Notebook: substitutions in a minibinder against bacterial ribosomal protein bS6

The binder covered a strand-rich face of the small ribosomal subunit protein bS6, where greasy side chains lie beside charged ones. bS6 is a bacterial protein of the small ribosomal subunit. The binder was a minibinder of 73 residues. Every structure and every verdict on binding in these pages came from computation, not from the bench.

Target sequence: MERKYEGCFLLKTELTDEENEQEISFIEGQISNNGGKIVNNEIWGKKYLAYPIKKKTEAFYYFVYFTALPDSLALITEGLRRRENILRYLFLQRKRFPDLEKKEQV
Starting binder sequence: QEEEEDDVEVLYYDLPLFLNYILLLIDALEEGRGRYSRETIRNFLEAHRRLAREEGDPEELRRGRRVREKYFQ

Structure prediction before any mutation:
Amino acid sequence: MERKYEGCFLLKTELTDEENEQEISFIEGQISNNGGKIVNNEIWGKKYLAYPIKKKTEAFYYFVYFTALPDSLALITEGLRRRENILRYLFLQRKRFPDLEKKEQV
Amino acid sequence: QEEEEDDVEVLYYDLPLFLNYILLLIDALEEGRGRYSRETIRNFLEAHRRLAREEGDPEELRRGRRVREKYFQ
């Protein structure tokens, strides 16, 4: 049974725009090539971290919303560990994506 | 079933990462560009609290409580 996931990725802030695009393309490729379907994404850019991560006080935030089988998530993440420019990530499994629709004004 | 809505399962995380994420969501909500409702973010904070208790992490419990007191009373 497919599940709904949000992926939150923290990239190094020292990357050029081209390097950011390369990492984003790699992340999306890992999802699509391992049975995921991307629903939406968001680039939030550089943000300060309230608590340091790997001694960094800021990170570049990228979000991707996708559906996948739970077993596919392990395959998606396996390729990500080789990317030095990806500091950290987490995934949320949710029942629905309600906030995507709330972005529109009625 | 309404009581099942907005359950969160967090994967491939650590507690400081999860709390940084929650704070980022709060900032976005206050700027009018949040993807999650205030109630949903509160549920994320409760999940962080539960996980910090399970891991026995008093520093993260203190951090999460401070966030709740500042933003959710």

In the starting model, binder strand residues 8 to 12 lay along target residues Phe91 to Arg94, with backbone hydrogen bonds from Glu9 to Gln93 and from Leu11 to Phe91. The first binder helix set Leu17, Tyr21 and Leu24 over a greasy patch that included target Leu10, Phe63 and Leu90. Charge pairs lay around this core: binder Asp6 with target Arg94, Asp14 with Arg88, and Arg35 with Glu42. This design was the first current lead, and each trial below was built on the lead of its moment.

1. Trial 1 put glutamate in place of Asp6, aspartate in place of Leu11, phenylalanine in place of Tyr12 and phenylalanine in place of Leu17. The variant bound the target about equally well, probably, and the current lead stayed. Glu6 exchanged the salt bridge with target Arg94 for one with Lys95. Asp11 kept its backbone bond to Phe91, and Phe12 kept all of Tyr12's contacts. Phe17 held Leu17's neighbors and added Cys8. The likely reason for the tie is that contacts were traded more than lost.

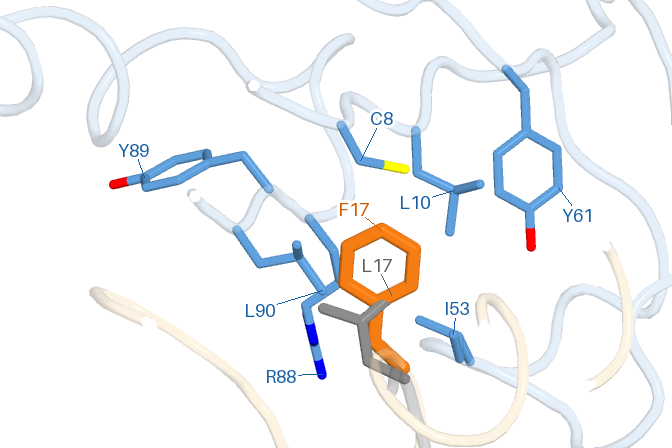
Phenylalanine in place of Leu17, near target Leu10, Arg88, Tyr89 and Leu90; old side chain gray, new one orange, target residues blue. Here and below, any dashes link polar atoms that lie close in one sampled model; the text follows the consensus of the predictions, so the two can differ.

2. Trial 2 put valine in place of Tyr12, valine in place of Tyr36, leucine in place of Phe44 and tyrosine in place of Arg68. The variant's engagement with the target likely faded, and by a large margin; the lead stayed. Val12 kept only a light touch on target Phe91, and Leu44 only one on Leu92. Residue 68 had no steady contact before or after. Tyr36 had hydrogen-bonded to target Glu6, which valine's side chain cannot do; that may have contributed, though the four substitutions were not separated.

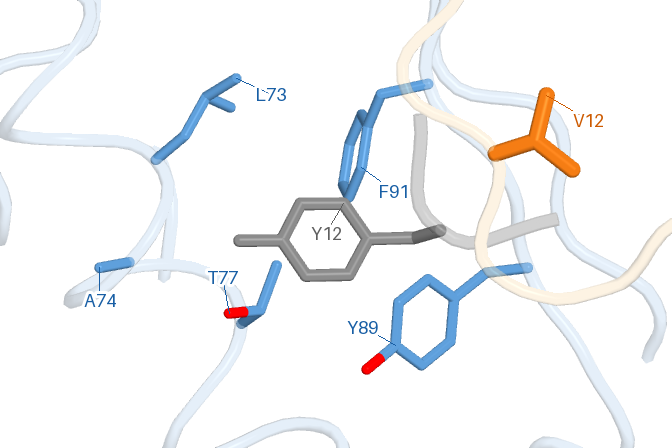
Valine in place of Tyr12, with target Leu73, Thr77, Tyr89 and Phe91.

3. Trial 3 put threonine in place of Asp14, aspartate in place of Pro16 and glutamine in place of Leu25. Regarding the target, the variant was predicted to be a better binder than the current lead, and it was carried forward. Pro16 had made no steady contact; Asp16 formed a salt bridge with target Arg88 and rested against Ile53. Thr14 gave up Asp14's salt bridge but hydrogen-bonded to the same arginine. Gln25 stayed peripheral. Arg88 thus kept a negative partner and gained a polar one, a plausible source of the gain, even though binder Asp6 lost its bridge to Arg94.

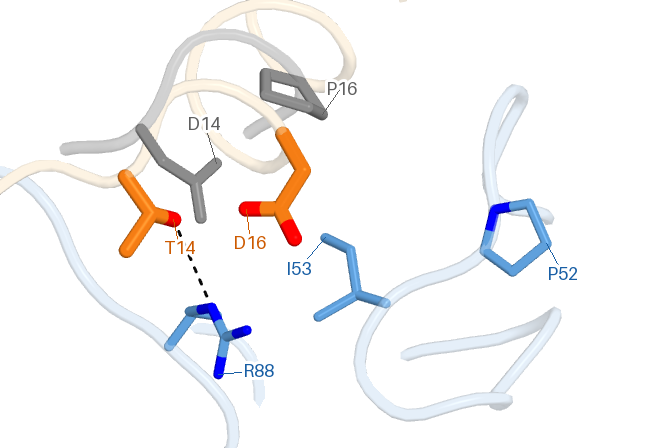
Aspartate in place of Pro16 and threonine in place of Asp14, with target Pro52, Ile53 and Arg88.

4. Trial 4 put glutamine in place of Val8, phenylalanine in place of Tyr13, glutamate in place of Asp16 and aspartate in place of Asn20. Standing against the current lead, as predicted: the set underperformed it badly, and the lead stayed. Val8 and Tyr13 had made only light contacts. Asp16 had paired with target Arg88, and Asn20's side chain had hydrogen-bonded to the backbone of Ala50 and Tyr51. The new model settled on no trustworthy arrangement, so its contacts cannot explain the drop. Swapping Asn20's neutral amide for a negative charge is one possible cause.

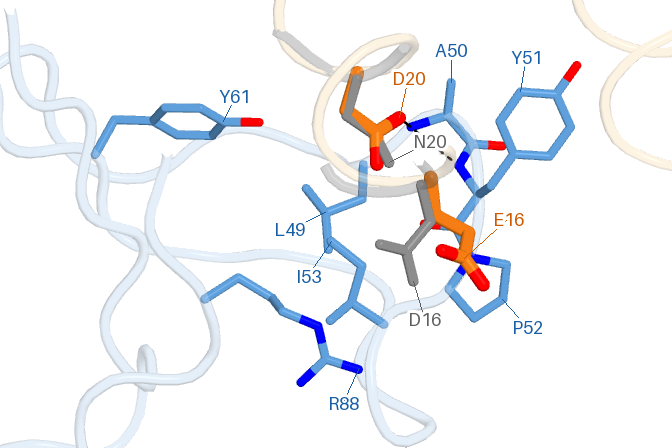
Aspartate in place of Asn20 and glutamate in place of Asp16, with target Leu49, Ala50, Tyr51, Ile53 and Arg88.

5. Trial 5 put valine in place of Leu11, aspartate in place of Thr40, leucine in place of Phe44 and tyrosine in place of Arg68. The set was, by prediction, binding-neutral, and the lead stayed. Val11 kept the backbone bond to target Phe91 and lay against Tyr5, Leu73, Phe91 and Gln93. Asp40 lost a faint contact with Arg94, while Leu44 shifted its light touch from Arg94 to Leu92. Residue 68 stayed out of contact. The smaller valine evidently still offered enough greasy surface here.

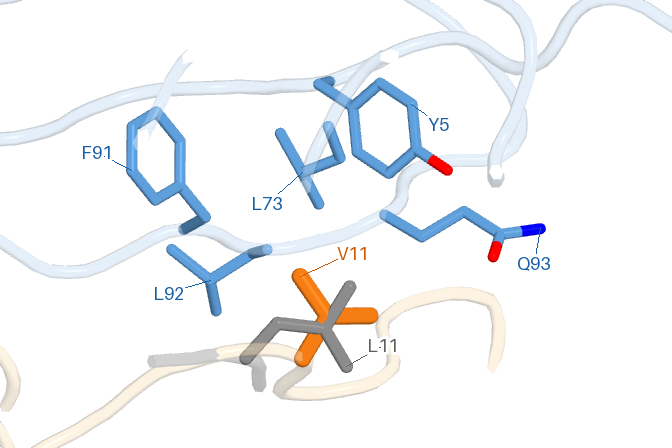
Valine in place of Leu11, with target Tyr5, Leu73, Phe91, Leu92 and Gln93.

6. Trial 6 put threonine in place of Val8, isoleucine in place of Tyr13, aspartate in place of Gln25 and lysine in place of Arg63. Set against the current lead, the predicted advantage lay with the lead, which stayed. Thr8 gained a hydrogen bond to target Arg94, Ile13 gained contact with Leu90, and Lys63 still covered Tyr51. Asp25 kept only a light touch on Trp44. The changed positions therefore do not explain the loss. Elsewhere, binder Arg35 lost its salt bridge with target Glu42, which may have mattered.

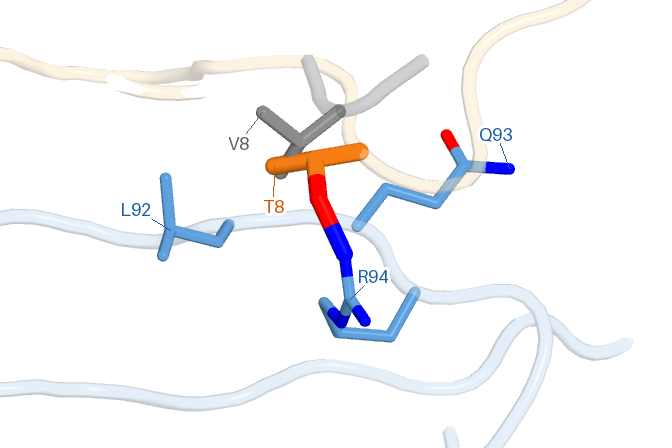
Threonine in place of Val8, with target Leu92, Gln93 and Arg94.

7. Trial 7 put glutamine in place of Glu5, valine in place of Glu9, valine in place of Tyr12 and valine in place of Thr14. The variant bound the target far worse, probably, so the lead stayed. Gln5 lost a faint contact with target Lys95, but Val9 kept the backbone bond to Gln93. Val12 left Leu73 and Thr77, yet gained a backbone bond to Phe91. Val14 still touched Arg88 but could not hydrogen-bond to it through its side chain. That may be part of the cause, though the contacts alone hardly account for so large a drop.

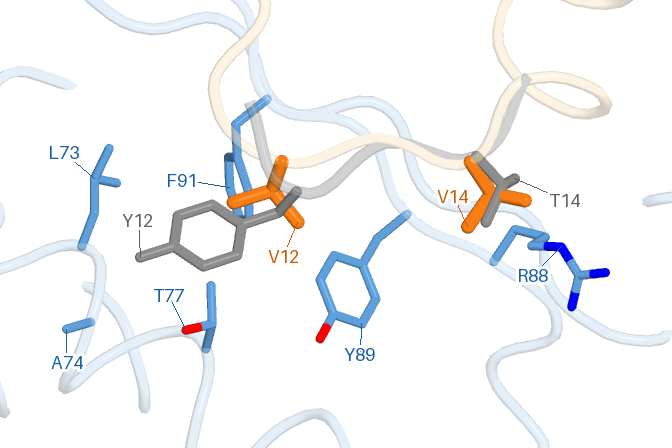
Valine in place of Tyr12 and of Thr14, with target Leu73, Thr77, Arg88, Tyr89 and Phe91.

8. Trial 8 put aspartate in place of Leu11, serine in place of Gln25 and glutamine in place of Arg35. Engagement with the target likely faded, and the lead stayed. Asp11 lost the backbone bond to target Phe91 that Leu11 had made, and Ser25 lost faint contacts with Trp44 and Phe63. Gln35 remained against Pro98 but gave up Leu100 and the salt bridge with Glu42. A neutral side chain cannot replace that charge pair, a likely contributor to the loss.

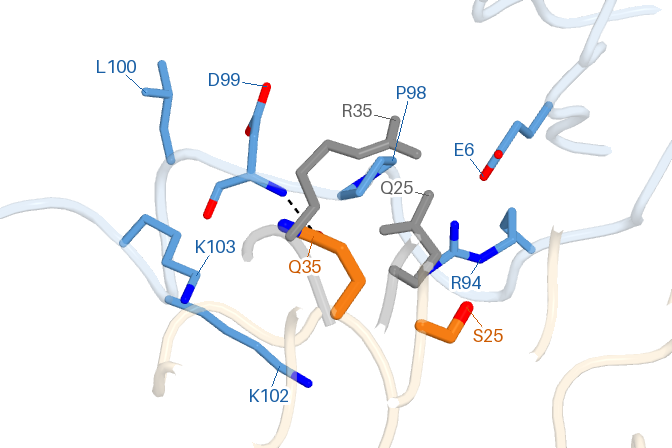
Glutamine in place of Arg35 and serine in place of Gln25, with target Glu6, Pro98, Asp99 and Leu100.

9. Trial 9 put isoleucine in place of Thr14, tyrosine in place of Phe18, isoleucine in place of Arg35 and leucine in place of Phe44. Regarding the target, the variant was predicted to be a far worse binder than the current lead, which stayed. Ile14 still touched target Arg88 without the hydrogen bond, and Tyr18 lost Phe18's contact with Leu90. Ile35 kept Pro98 but lost the salt bridge with Glu42. Leu44 made only a light contact, as Phe44 had. Greasy side chains in place of polar partners for Arg88 and Glu42 probably hurt.

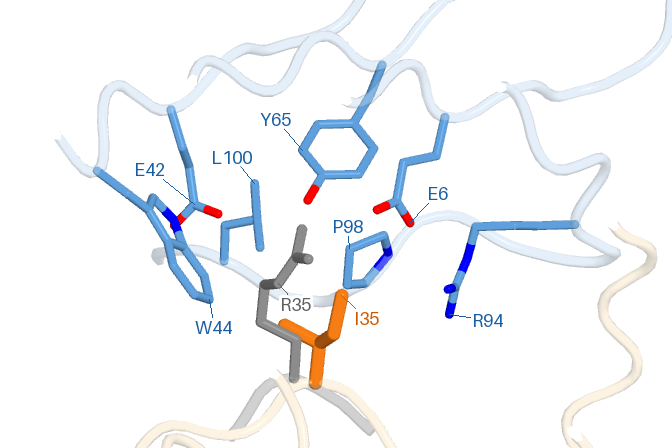
Isoleucine in place of Arg35, with target Glu42, Trp44, Pro98 and Leu100.

10. Trial 10 put isoleucine in place of Asp7, glutamine in place of Phe18, lysine in place of Leu19 and phenylalanine in place of Arg33. Standing against the current lead, by computation: the set underperformed it by a wide margin, and the lead stayed. Ile7 made only faint contacts, as Asp7 had. Gln18 lost target Leu90, while Lys19 still lay against Tyr51. Phe33 removed a positive charge from near Lys47 but found no steady contact of its own. Polar glutamine is a poor match for greasy Leu90, one likely factor among several.

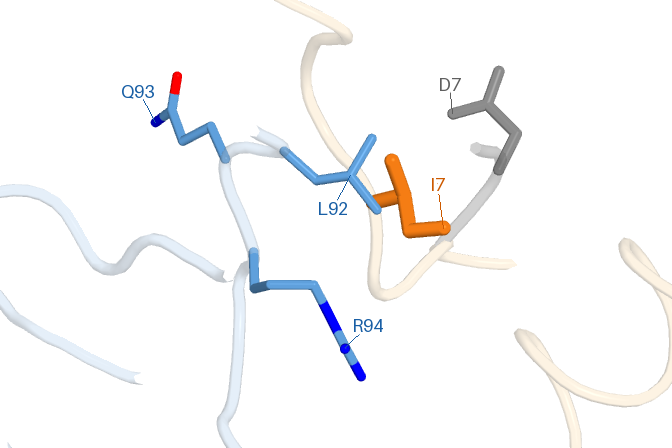
Isoleucine in place of Asp7, the old binder laid onto the new pose, with target Leu92, Gln93 and Arg94.

11. Trial 11 put methionine in place of Glu5, asparagine in place of Leu24 and lysine in place of Arg33. The set was, by prediction, a heavy loss for binding, and the lead stayed. Leu24 had sat against target Trp44, Lys47, Tyr61 and Phe63. Asn24 kept Trp44 and Tyr61 and added a hydrogen bond to Tyr61, but lost the other two. Met5 lost a faint contact with Lys95, and Lys33 no longer lay close to Lys47. Placing a polar amide among aromatic rings probably cost more than one hydrogen bond returned.

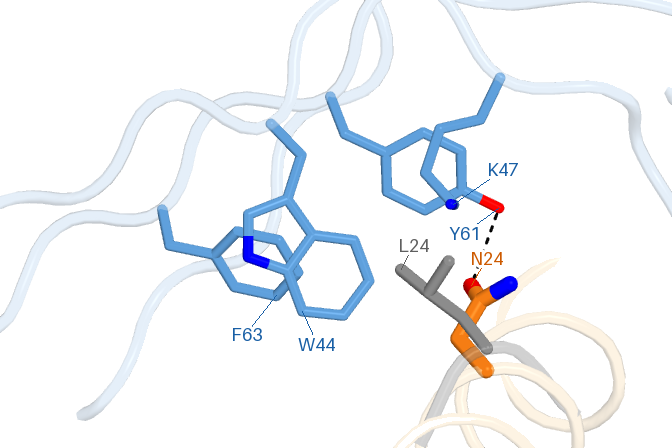
Asparagine in place of Leu24, with target Trp44, Lys47, Tyr61 and Phe63.

12. Trial 12 put histidine in place of Asp7, valine in place of Leu11, valine in place of Tyr12 and valine in place of Leu23. Set against the current lead, the predicted advantage went to the variant, which was carried forward. His7 gained a backbone bond to target Lys95. Val11 kept its backbone bond to Phe91 and covered Tyr5, Phe91 and Leu92. Val12 gave up Leu73 and Thr77 but gained a backbone bond to Phe91. Val23 moved from Tyr51 to Ala50. The added backbone bonds may explain the gain; no single substitution can claim it.

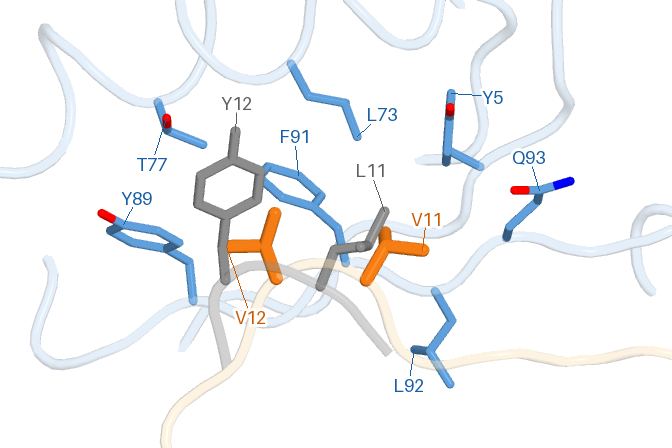
Valine in place of Tyr12 and of Leu11, with target Tyr5, Leu73, Tyr89, Phe91 and Leu92.

13. Trial 13 put glutamine in place of Glu3, leucine in place of Asp16, valine in place of Leu17 and proline in place of Arg63. The variant bound the target far worse, probably, and the lead stayed. Residue 3 touched nothing either way. Leu16 held target Ile53 and reached Tyr51, but lost the salt bridge with Arg88. The shorter Val17 lost Leu10 and Tyr89. Pro63 lost both the packing and the backbone hydrogen bond that Arg63 had made with Tyr51. Leaving Arg88 without its charged partner is a likely contributor.

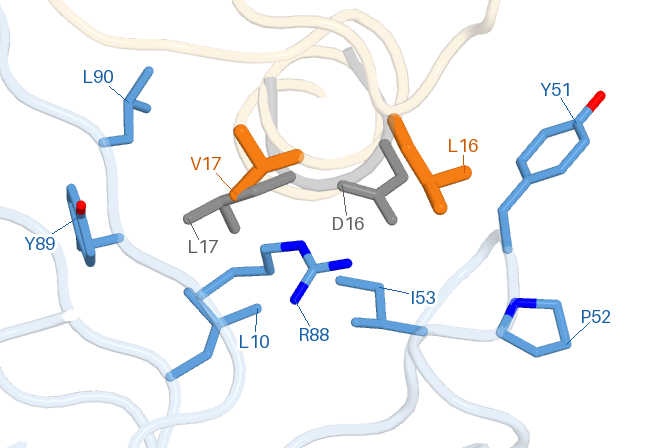
Valine in place of Leu17 and leucine in place of Asp16, with target Leu10, Tyr51, Ile53, Arg88 and Leu90.

14. Trial 14 put asparagine in place of Glu2, aspartate in place of Glu9, methionine in place of Leu17 and leucine in place of Arg63. Engagement with the target likely remained steady, and the lead stayed. Residue 2 was out of contact throughout, and Asp9 kept the backbone bond to target Gln93. Met17 exchanged Tyr89 for Cys8 while holding Leu10, Arg88 and Leu90. Leu63 still covered Tyr51 without the backbone bond. Methionine is also greasy and similar in bulk to leucine, which fits the tie.

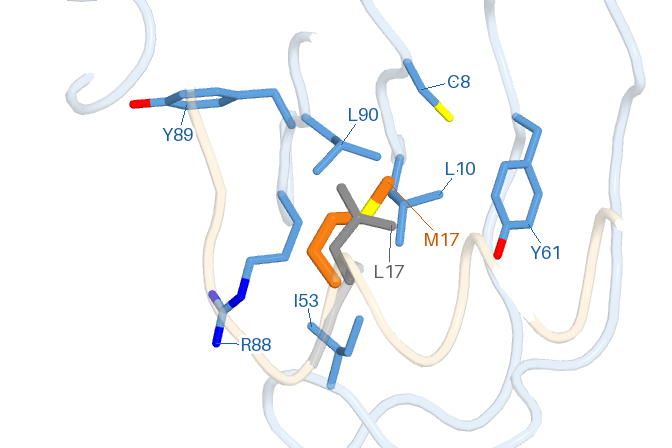
Methionine in place of Leu17, with target Cys8, Leu10, Arg88, Tyr89 and Leu90.

15. Trial 15 put leucine in place of Val8, aspartate in place of Glu9, proline in place of Asp16 and tryptophan in place of Phe18. Regarding the target, the variant was predicted to be a far worse binder than the current lead, which stayed. Leu8 kept target Leu92 but left Arg94, and Asp9 kept its backbone bond to Gln93. Trp18 held Leu90 and added Leu92. Pro16 lost both Ile53 and the salt bridge with Arg88. Proline has no charge to offer that arginine, which probably contributed.

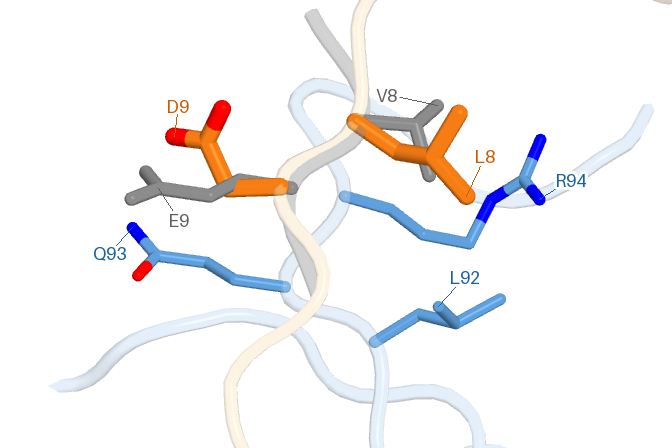
Leucine in place of Val8 and aspartate in place of Glu9, with target Leu92, Gln93 and Arg94.

16. Trial 16 put serine in place of Glu5, leucine in place of Phe44, isoleucine in place of Arg49 and arginine in place of Glu69. Standing against the current lead, by computation: the set outperformed it and was carried forward. Ser5 came to rest on target Arg96, where Glu5 had made no steady contact. Leu44 kept just a light touch on Leu92, less than Phe44 had. Residues 49 and 69 did not touch the target before or after. These contacts explain little of the gain.

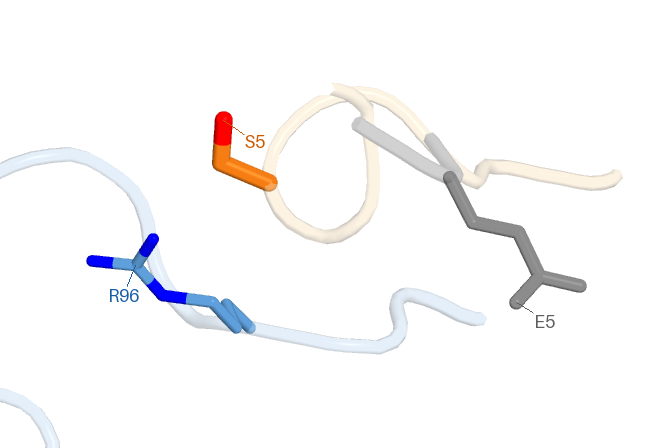
Serine in place of Glu5, the old binder laid onto the new pose, with target Arg96.

17. Trial 17 put serine in place of Val11, phenylalanine in place of Tyr13, threonine in place of Leu17 and phenylalanine in place of Arg35. The set was, by prediction, a loss for binding, and the lead stayed. Ser11 kept the backbone bond to target Phe91 but lost Tyr5 and Leu92; Thr17 lost Tyr89. Phe13 gained Leu90. Phe35 spread over Glu42, Trp44, Pro98 and Leu100 at the price of the salt bridge with Glu42. Smaller, more polar side chains at 11 and 17 probably covered the greasy surface less well.

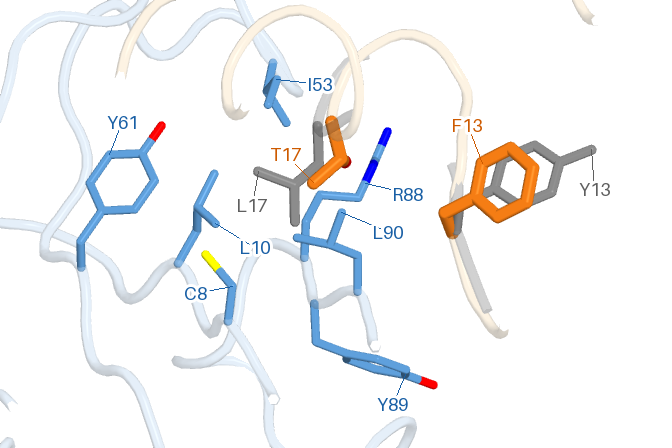
Threonine in place of Leu17 and phenylalanine in place of Tyr13, with target Leu10, Arg88, Tyr89 and Leu90.

18. Trial 18 put glutamate in place of Leu17, aspartate in place of Asn20, tyrosine in place of Val23 and valine in place of Leu24. Set against the current lead, the predicted advantage lay heavily with the lead, which stayed. In the lead, Leu17 covered target Leu10 and Leu90, Asn20 bonded to the backbone of Ala50 and Tyr51, Val23 touched Ala50, and Leu24 sat among Trp44, Tyr61 and Phe63. The variant gave no reliable pose, so no new contacts can be read. A charge at greasy position 17 is one plausible cause.

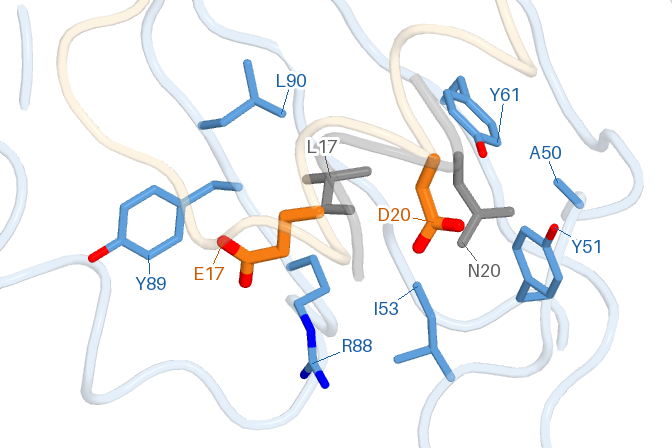
Glutamate in place of Leu17 and aspartate in place of Asn20, with target Ala50, Tyr51, Arg88, Tyr89 and Leu90.

19. Trial 19 put asparagine in place of His7, isoleucine in place of Glu9, methionine in place of Leu17 and tyrosine in place of Leu44. The variant bound the target about equally well, probably, and the lead stayed. Asn7 lost the backbone bond and packing with target Lys95. Ile9 kept its backbone bond to Gln93 and added side-chain contact there. Met17 again exchanged Tyr89 for Cys8, and Tyr44 gained a hydrogen bond to Arg94. Gains and losses seem to have offset each other.

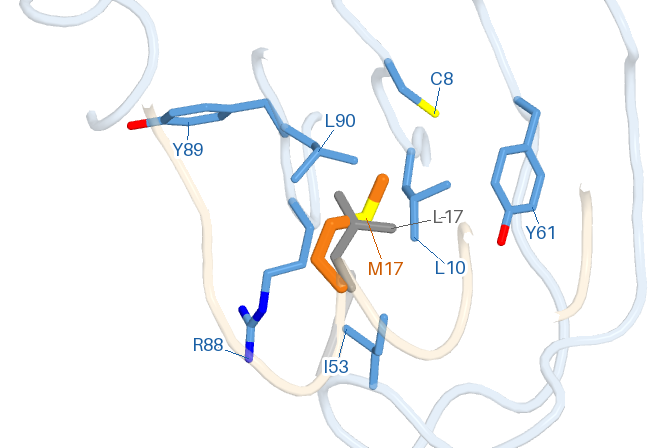
Methionine in place of Leu17, with target Cys8, Leu10, Arg88, Tyr89 and Leu90.

The best design overall was the lead set in trial 16, predicted to bind far better than the starting design.

Final binder sequence: QEEESDHVEVVVYTLDLFLNYIVLQIDALEEGRGRYSRETIRNLLEAHIRLAREEGDPEELRRGRRVRRKYFQ

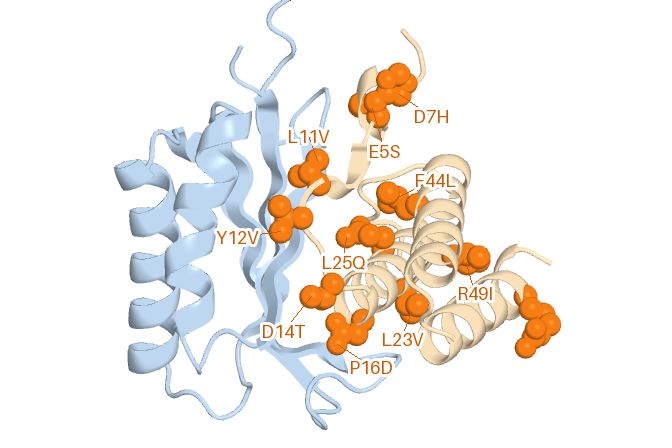
The whole final complex, target pale blue and binder pale orange, with side chains that differ from the start as orange spheres.

What this target wants from a binder, as far as the predictions go, is a greasy center with well-placed polar partners around it. At position 17 they favored a bulky greasy side chain: leucine, methionine and phenylalanine all appeared in sets that held level or led, while valine, threonine and glutamate appeared only in losing ones. Leucine at 24 suited the pocket of Trp44, Tyr61 and Phe63, and phenylalanine at 18 suited Leu90. Tyr21, never changed, spanned Glu6 and the greasy patch.

Around that center, the predictions favored aspartate at 16 for Arg88, asparagine at 20 for the backbone of Ala50 and Tyr51, and arginine at 35 for Glu42. Every later substitution at these three positions fell in a losing set, though always in company. Along the strand, valine served well at 11 and 12 in the final design, but valine at 12 also appeared in two poor sets, so its value depended on its surroundings. Position 9 tolerated several side chains while its backbone bond to Gln93 held, and position 44 was similarly forgiving.

The predictions advise against a charge at 17, aspartate at 20, proline at 16 or 63, and greasy replacements for Arg35. Because substitutions were tested in groups, each of these remains a lead to test singly, not a settled rule.